A protein surface that mixes oily side chains with polar groups and loop backbone sets a binder two tasks at once: it must fit closely enough to displace water, and it must make up for any hydrogen bonds that leave with that water. The target here, the protein with UniProt accession P40896, presented such a surface, assembled from helices, strands and loops.

The target sequence was: MLMPKSVALLRIRYTLEAALARGFTTVRDCGGAEGFLKAEIRQGSLNGPRLITCGHAISQTGGHGDLRSGALPASAFDSCSCHFGQVGVVADGVPECYKAAREEFRRGADFIKIMGGGGVASPTDKISNKQFCDDEIKALVDVANSYHTYVTAHAYTAEAIQNCIKLGVKGIEHGNLLDERTAELMAELGCYLTPTLVTYKVMGSDQFSAFLGPENSRKNTEVLYKGIDAMKIAQKKKVKICFGSDLLGPLYGYQTQEFRIRGKVQTTQEILLSATVTPAEMNGLGDKLGQIKPGFIADLLMMKSNPLDDITILDEPESNILFVMKEGRIY

The starting design, a minibinder of 80 residues, was: GSKVRITIYILSPEARELAEYLKEALKELAKELGAKLEVEIRVENGIIKLEVKIDSPEAEKLAEEILKLLFELIMELMEE

Backbone model:
Amino acid sequence: MLMPKSVALLRIRYTLEAALARGFTTVRDCGGAEGFLKAEIRQGSLNGPRLITCGHAISQTGGHGDLRSGALPASAFDSCSCHFGQVGVVADGVPECYKAAREEFRRGADFIKIMGGGGVASPTDKISNKQFCDDEIKALVDVANSYHTYVTAHAYTAEAIQNCIKLGVKGIEHGNLLDERTAELMAELGCYLTPTLVTYKVMGSDQFSAFLGPENSRKNTEVLYKGIDAMKIAQKKKVKICFGSDLLGPLYGYQTQEFRIRGKVQTTQEILLSATVTPAEMNGLGDKLGQIKPGFIADLLMMKSNPLDDITILDEPESNILFVMKEGRIY
Amino acid sequence: GSKVRITIYILSPEARELAEYLKEALKELAKELGAKLEVEIRVENGIIKLEVKIDSPEAEKLAEEILKLLFELIMELMEE
């Protein structure tokens, strides 16, 4: 049973305000955030980051986004998408894929999220699964292209990633099992990777491992150990890397730990670019966001210490951020 | 305190142009306020390190005013 809508709305307000206070002036949501939240933030009725949203993630029957029997442990606050309905929708076959993608754009989505491979928390798939037929992926890409935007895909394995990007998918979420050939292809095609290492570390911890069932715990362990190596490969091959955390519900407070984890495999400059310039470029905002230049939107952080010397200060925002500015307003 | 040091880091991947604007603006501000200000701005890999040393009987209040003016200057620059 989902929590009452009124309680869920209060928790979303807190979550959004907390994310802004941690220095995230723009957040891309890959499932669950609807267009009304963007309007409330834009109008000033709700304090929070600028939202870039996909609406619902699109999945095949029995795929990662088909939550009909419990992605609940890994999606504890993803089921706070409970406050707005499902995180995902199911579409099978080309006509349903066209309709599902168009419906998300009708509802205000900025991009399309698909499940291109199996997941950790879903009840009916394996990480090794490839999801959707090629014509279904192409249909989703065609719709996104007609709206002058992109498709990003959840995918862990080299095979699932290669299949998606060869069919025109621009972004890959997670990618924990990619190999060198796949990274070379992503770089060649100009694709973006958004690793989300912190969620696997936190969900595998003693404190939170009970949120996963036995099978999902095993899937989570597999991706945890391989994700750091995959990021090293992607960095070496010059894949465009964006910053992401994929944290849900009570875990959302751990999102800044991604900075600390990435410090083990990226330079401090690479990490900062992944959270600013690269995602702005991916979302068509490279001439408006991600940099401090004349004519750009005034999103900036003022810090006590230099993150180039120690990236972990971004994992301690309460102690190190003097103020957060979004669109010229201090929060 | 009659002497206050402000050290601030501003994240910008292309920070050199911003640093030049801030350096000149702070020098002009120091002239207008009549305060003894020493300003050092360094840019390393897109991070602006701004150090302002204030030697004044009201250094703490001046520091707050300088921070407010920095915010306003950045906002005006970003709106251009």
């Amino acid at each position: 049973m989902l929590m009452p809508k009124s309680v869920a709305l209060l928790r979303i307000r807190y979550t959004l305000e907390a994310a802004l206070a941690r220095g995230f002036t723009t957040v891309r949501d890959c499932g669950g955030a609807e267009g009304f939240l963007k309007a409330e933030i834009r109008q000033g009725s709700l304090n929070g980051p600028r939202l870039i949203t996909c609406g619902h993630a699109i999945s095949q029957t029995g795929g990662h986004g088909d939550l009909r029997s419990g992605a609940l442990p890994a999606s504890a606050f993803d089921s706070c998408s409970c406050h707005f309905g499902q995180v995902g929708v199911v579409a099978d076959g080309v006509p349903e894929c066209y309709k599902a993608a168009r419906e998300e754009f009708r509802r205000g989505a900025d991009f399309i999220k698909i499940m291109g491979g199996g997941g950790v928390a879903s009840p009916t798939d394996k990480i090794s699964n490839k999801q959707f037929c090629d014509d279904e992926i192409k249909a989703l890409v065609d719709v996104a292209n007609s709206y002058h935007t992109y498709v990003t895909a959840h995918a862990y394995t080299a095979e699932a990633i290669q299949n998606c990007i060869k069919l025109g998918v621009k972004g890959i979420e997670h990618g924990n099992l990619l190999d060198e050939r796949t990274a070379e292809l992503m770089a060649e095609l100009g694709c973006y990777l958004t690793p989300t290492l912190v969620t696997y570390k936190v969900m595998g911890s003693d404190q939170f491992s009970a949120f996963l069932g036995p099978e999902n715990s095993r899937k989570n362990t597999e991706v945890l150990y391989k994700g750091i190596d995959a990021m090293k490969i992607a960095q070496k091959k010059k894949v465009k890397i964006c910053f992401g955390s994929d944290l849900l519900g009570p875990l959302y407070g751990y999102q800044t730990q991604e900075f600390r984890i990435r410090g083990k495999v990226q330079t401090t400059q690479e990490i900062l670019l992944s959270a600013t310039v690269t995602p702005a470029e991916m979302n068509g905002l490279g001439d408006k966001l991600g940099q401090i230049k004349p004519g750009f939107i005034a999103d900036l952080l003022m810090m006590k210490s230099n993150p180039l010397d120690d990236i972990t200060i971004l994992d301690e925002p309460e102690s190190n951020i003097l103020f957060v500015m979004k669109e010229g307003r201090i929060y | 305190g009659s002497k206050v040091r402000i050290t601030i880091y501003i994240l910008s991947p292309e920070a050199r142009e911003l640093a030049e604007y801030l350096k000149e603006a702070l020098k002009e501000l120091a002239k207008e306020l009549g305060a003894k200000l020493e300003v050092e701005i360094r840019v390393e890999n897109g991070i602006i390190k701004l150090e302002v040393k204030i030697d004044s009987p009201e250094a703490e209040k001046l520091a707050e005013e300088i921070l407010k003016l920095l915010f306003e200057l950045i906002m005006e620059l970003m709106e251009e």

Every structure and binding outcome described here was computed, and none was measured. The starting design could not be placed on the target with any confidence.

## Candidate 1: L11W, P13G and R16P

The variant with L11W, P13G and R16P was predicted to bind about as poorly as the start. It put a large indole and a flexible glycine into the binder loop after the first strand, and a proline into the first helix. Neither design settled into a reliable position, so there were no contacts to explain the result. The changes were dropped.

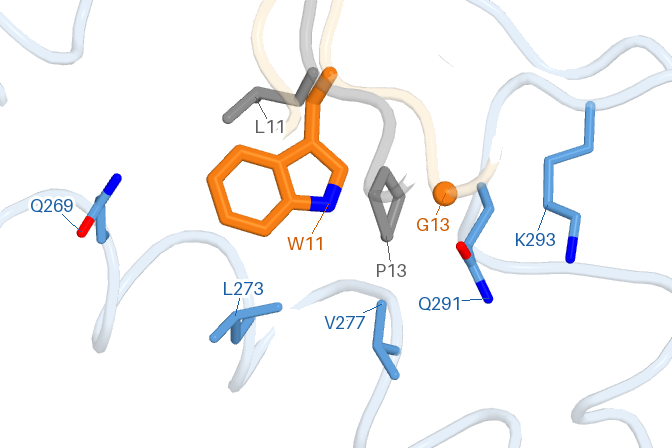
L11W and P13G, with the old binder laid onto the new pose, showing old side chains in gray, new ones in orange, and target Gln269, Leu273, Val277, Gln291 and Lys293 in blue. Throughout, dashed lines are the polar contacts of just the one model drawn; some don't hold up in repeat predictions, and the text doesn't count them.

## Candidate 2: E14Y and M78I

Carrying E14Y and M78I, the binder was modelled as no different from the start. An acid in the loop became aromatic, and a flexible methionine in the second helix became a stiffer, branched isoleucine. The extra nonpolar surface did not yield a credible complex, and the starting design stayed in place.

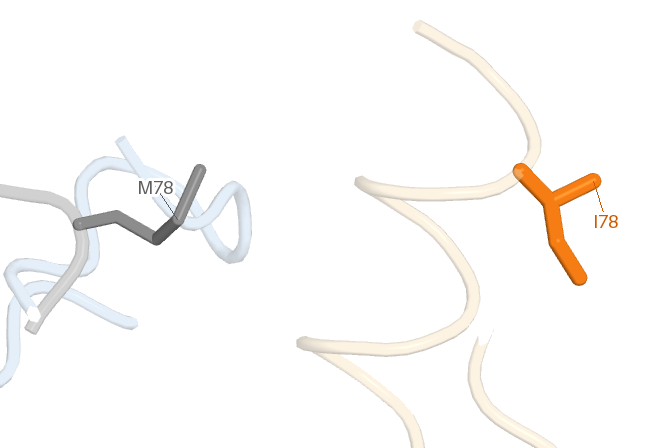
M78I, with the old binder laid onto the new pose and no target residue near enough to be drawn.

## Candidate 3: A15S

A15S was expected to leave binding as poor as before. It added a hydroxyl to the binder loop, offering a possible hydrogen bond for little extra bulk. The binder's placement remained uncertain, however, so no partner for that hydroxyl could be identified, and the change was set aside.

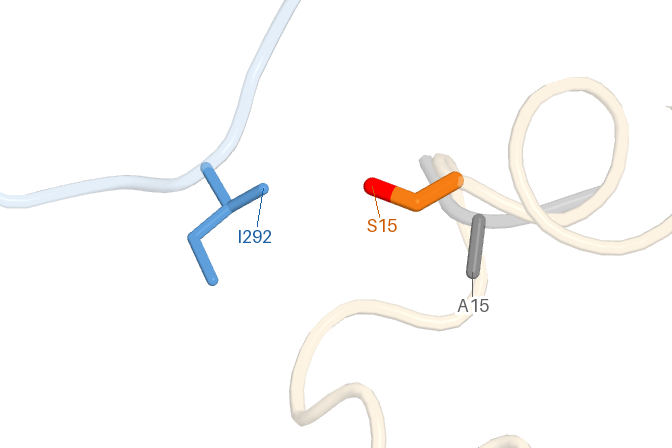
A15S beside target Ile292, with the old binder laid onto the new pose.

## Candidate 4: M75Y

The computed verdict on M75Y was probably no real difference in affinity. On the binder's second helix, a pliable thioether gave way to a flat phenolic ring. That alone did not establish a trustworthy binding mode, and the start remained the best design so far.

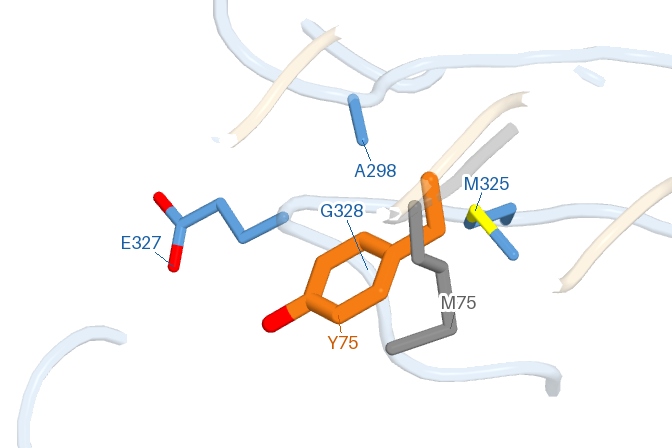
M75Y with target Ala298, Met325, Glu327 and Gly328.

## Candidate 5: L11F, S12P, P13G, V52I and A63L

The mutant combining L11F, S12P, P13G, V52I and A63L looked like an improvement in the predictions, and it took up a defined position on the target. In the binder loop, Phe11 lay against target Gln269, Leu272, Leu273 and Leu308, a leucine-rich patch well suited to a nonpolar ring. Binder Pro12 rested on target Val277 and made a backbone hydrogen bond with target Ile292, which binder Gly13 only grazed. Binder Ile52, in the third strand, and Leu63, in the second helix, made no lasting contact with the target.

Proline restricts the backbone while glycine permits unusual turns, so the pair may have shaped the loop to present the ring. Because the five changes arrived together, this comparison could credit none of them individually. All were carried forward.

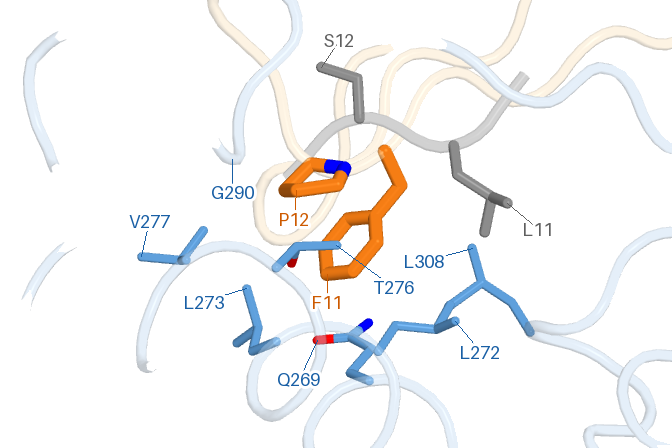
L11F and S12P with target Gln269, Leu272, Leu273, Thr276, Val277, Gly290 and Leu308.

## Candidate 6: S2D, T7E, E14V and M75Y

The variant with S2D, T7E, E14V and M75Y was predicted to bind worse than the best design so far. Binder Ser2 and Thr7, in the first strand, had made no persistent target contact before becoming acids. Binder Glu14 had leaned on target Lys293 and shared a backbone hydrogen bond with target Ile292, while binder Met75 had covered target Met325 and Gly328.

After the changes, the binder no longer docked reliably. Removing an acid from beside a lysine may have contributed, but the four effects could not be separated. None of the changes was kept.

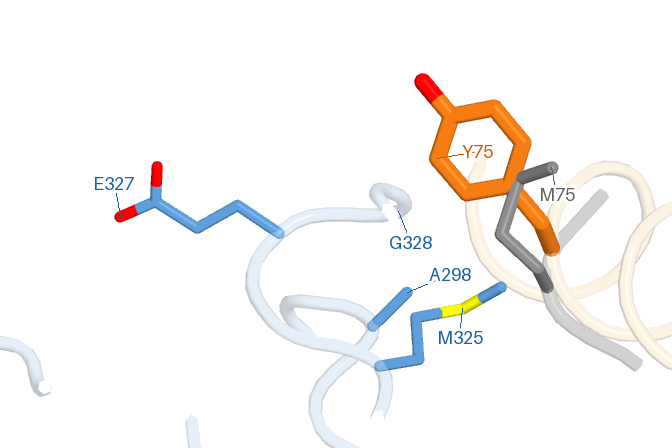
M75Y near target Ala298, Met325, Glu327 and Gly328.

## Candidate 7: E14V and L33F

Carrying E14V and L33F, the design was modelled as a weaker binder, and its placement became uncertain. Valine removed the charge that binder Glu14 had held near target Lys293, and its branching might have disturbed the backbone bond to target Ile292. Binder Leu33, in the first helix, had not engaged the target, so any harm from a bulkier ring there was presumably indirect, perhaps through the binder's own packing. Both changes were discarded.

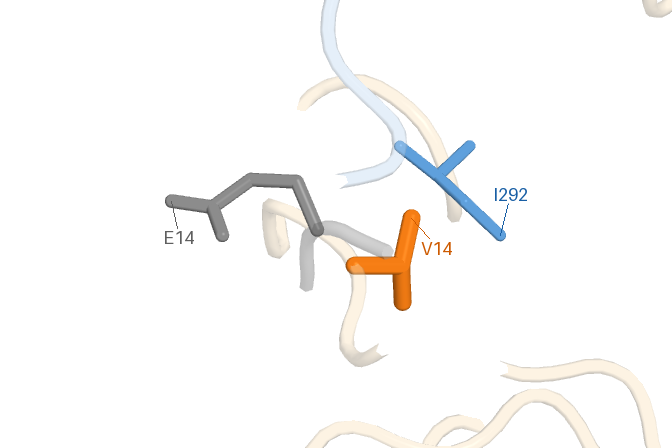
E14V beside target Ile292, with the old binder laid onto the new pose.

## Candidate 8: T7E, A15S and E44R

Together, T7E, A15S and E44R were expected to improve binding slightly. Binder Ala15 had made no consistent contact, whereas Ser15 brushed the target loop at Ile292, Lys293 and Pro294. Binder positions 7 and 44, in the first and second strands, stayed out of the interface.

A small hydroxyl could plausibly suit the edge of that loop, but the contact was faint, and the altered charges on the strands might also have mattered. All three changes were carried forward.

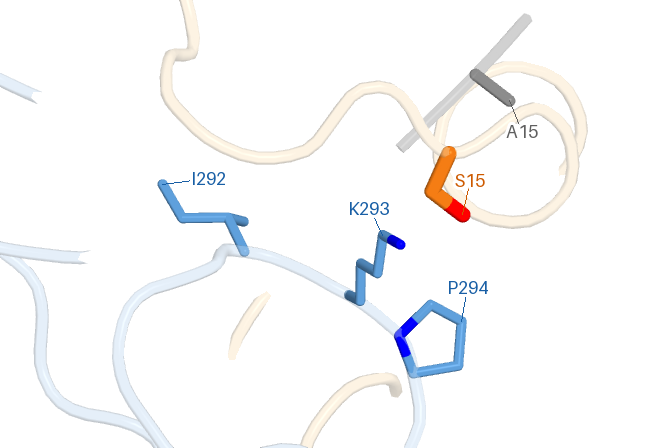
A15S with target Ile292, Lys293 and Pro294.

## Candidate 9: E14V, L63A and M75Y

The reading on E14V, L63A and M75Y was no real difference in predicted affinity. By this stage binder Glu14 only skimmed target Lys293, and Val14 touched target Ile292 just as lightly. Binder position 63 stayed off the target, and Tyr75 met the same target residues as Met75 had: Ala298, Met325 and Gly328.

Elsewhere, binder Phe11 lost its contact with target Leu308, and binder Ile74 parted from target Leu300. Small gains and losses may have cancelled, and the candidate was not adopted.

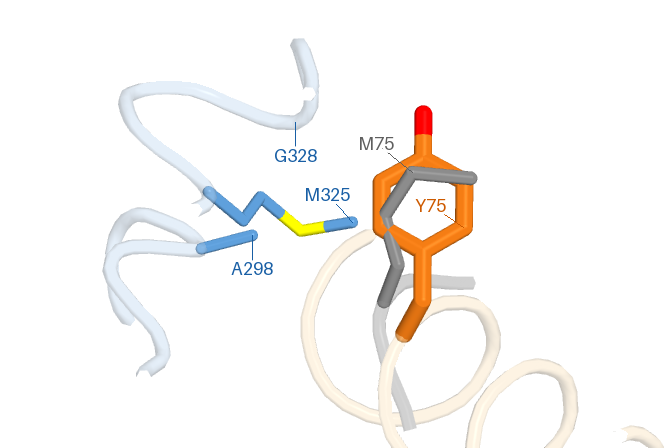
M75Y with target Ala298, Met325 and Gly328.

## Candidate 10: M75Y

The M75Y single mutant looked like a slight improvement in the predictions. Binder Tyr75 again took over the methionine's contacts with target Ala298, Met325 and Gly328. With the partners unchanged, the gain may have come from fit, since a broad ring can lie closely over residues as small as alanine and glycine.

The same change had done nothing for the starting design, which suggested that it needed an established interface to build on. Its companions in candidate 9 may have masked the benefit. M75Y was carried forward.

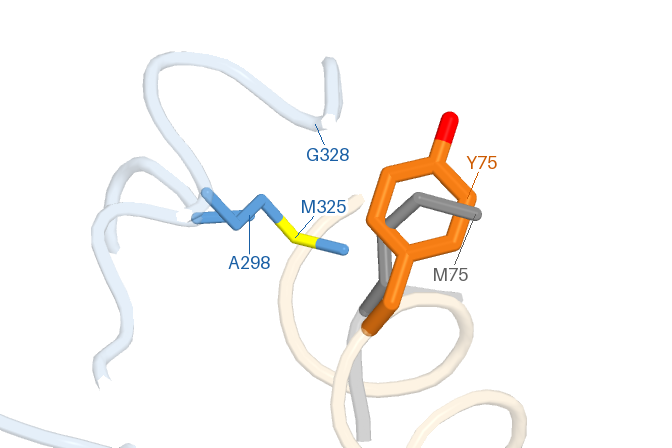
M75Y against target Ala298, Met325 and Gly328.

## Candidate 11: F11L and K68M

The variant with F11L and K68M was predicted to bind far worse, and no dependable complex remained. Binder Phe11 had spanned target Gln269, Leu272, Leu273 and Leu308, and leucine, though still hydrophobic, offered less reach and no flat face. Binder Lys68, in the second helix, had made no regular target contact. The lost ring was therefore the likelier cause, although this pair alone could not establish that. Neither change was kept.

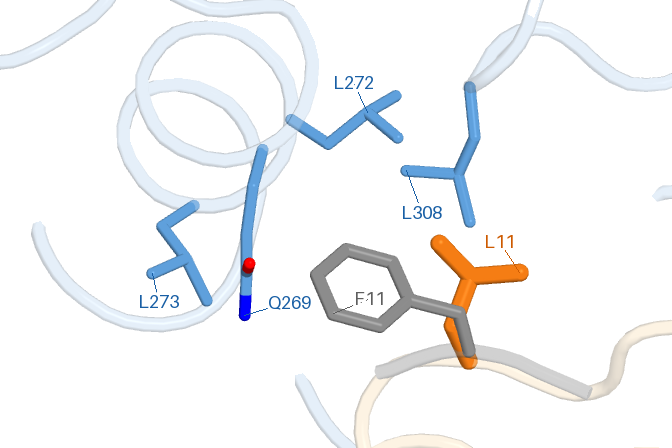
F11L with target Gln269, Leu272, Leu273 and Leu308.

## Candidate 12: P12N

Carrying P12N, the binder was modelled as weaker than the best design so far, and it lost its defined position. Binder Pro12 had nestled against target Thr276 and Val277 while hydrogen bonding to the backbone of target Ile292.

Proline has no amide hydrogen, so that bond used its carbonyl, which asparagine also has. The loss thus more likely came from exchanging a rigid, nonpolar ring for a flexible, polar residue. Proline was retained.

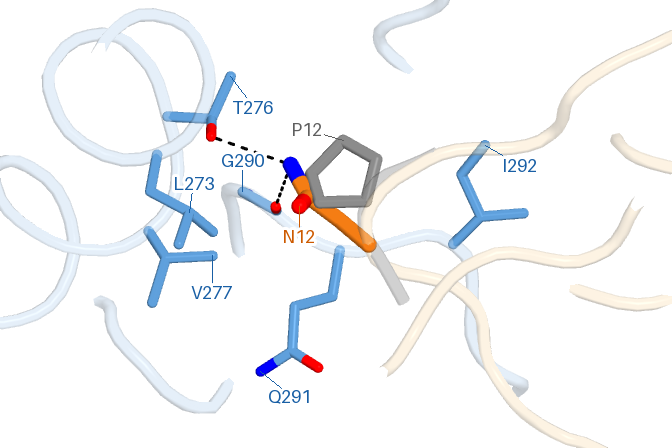
P12N with target Leu273, Thr276, Val277, Gly290, Gln291 and Ile292.

## Candidate 13: K68M

K68M was expected to leave binding about as it was. Where binder Lys68 had found no steady partner, Met68 reached target Phe323. Methionine generally pairs well with aromatic rings, but the added contact brought no clear predicted benefit, for reasons the contacts did not reveal. The change was not carried forward.

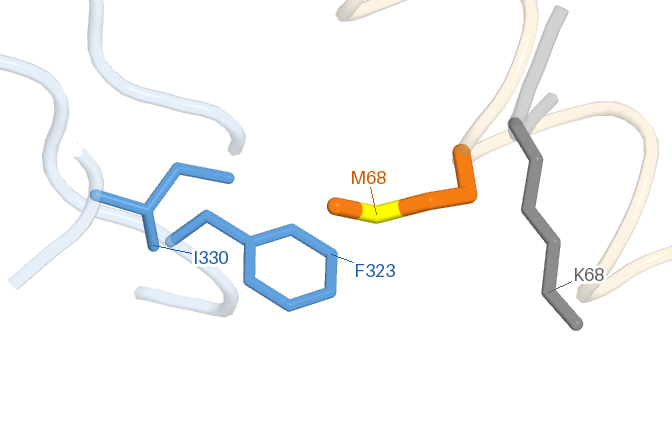
K68M with target Phe323 and Ile330.

## Candidate 14: F11L

The computed verdict on F11L alone was a probable loss in affinity. Without the ring that had rested on target Gln269, Leu272, Leu273 and Leu308, the binder could no longer be placed reliably. This isolated the importance of binder Phe11 and suggested that the patch needed size and shape as well as hydrophobicity. The contacts did not explain why the loss had been larger alongside K68M. Phenylalanine stayed.

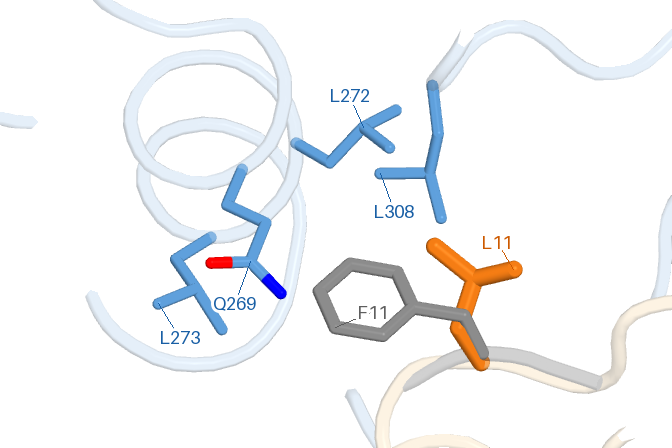
F11L beside target Gln269, Leu272, Leu273 and Leu308.

## Candidate 15: E14V and L33F

The mutant with E14V and L33F, now built on the design from candidate 10, looked like a large step backward in the predictions. Its binding mode became uncertain, although binder Glu14 had only glanced off target Lys293 and binder Leu33 had made no sustained contact.

Those contacts could not account for so large a loss. Since Val14 had been compatible with a defined complex in candidate 9, suspicion fell more on Phe33 disturbing the binder's fold, but L33F was never tried alone. Both changes were rejected.

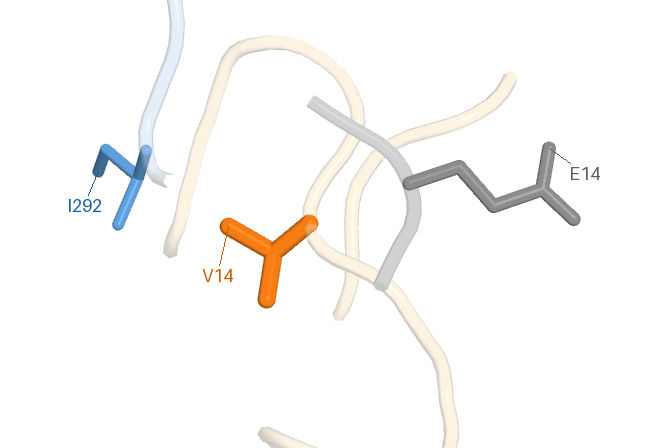
E14V beside target Ile292.

## The resulting design

The best design overall was candidate 10, which carried T7E, L11F, S12P, P13G, A15S, E44R, V52I, A63L and M75Y. It was predicted to bind far better than the start, though its modelled interface was still weak.

Its sequence was: GSKVRIEIYIFPGESRELAEYLKEALKELAKELGAKLEVEIRVRNGIIKLEIKIDSPEAEKLLEEILKLLFELIYELMEE

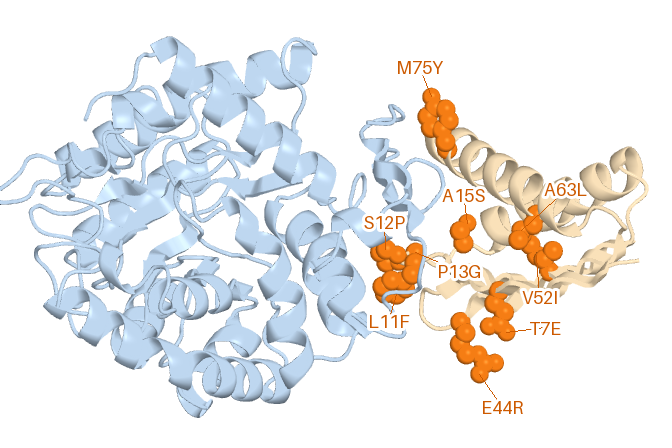
The whole final complex, with the target in pale blue, the binder in pale orange, and side chains that differ from the start as orange spheres.

## What the predictions favored

The predictions favored a largely nonpolar interface in two parts. The first centered on the binder loop, with phenylalanine at position 11 for the patch around target Leu272, Leu273 and Leu308, and proline at 12 against target Thr276 and Val277, its backbone bonded to target Ile292. Small residues at binder positions 13 and 15 accompanied gains but were not shown to cause them. Nearby, binder Tyr9, Ile10 and Ile47 met target Asn306, Ile292 and Leu308, respectively.

The second part was a face of the binder's second helix, where tyrosine at 75 was slightly preferred to methionine over target Ala298, Met325 and Gly328. Binder Phe71 covered target Leu300, Met302, Phe323, Met325 and Ile330, while binder Ile74 met target Leu300 and binder Leu77 met target Pro294. Binder Met78 lay among target Ile292, Phe296, Ala298 and Leu300, with a backbone hydrogen bond to target Gly295. The case for large hydrophobic side chains at these last four positions rested on modelled contacts alone.

The predictions disfavored shrinking binder Phe11 to leucine, replacing Pro12 with asparagine, and pairing Val14 with Phe33, and they were indifferent to an extra hydrophobic contact at 68. They favored keeping the aromatic ring and rigid proline in the loop, then refining the fit of the helix.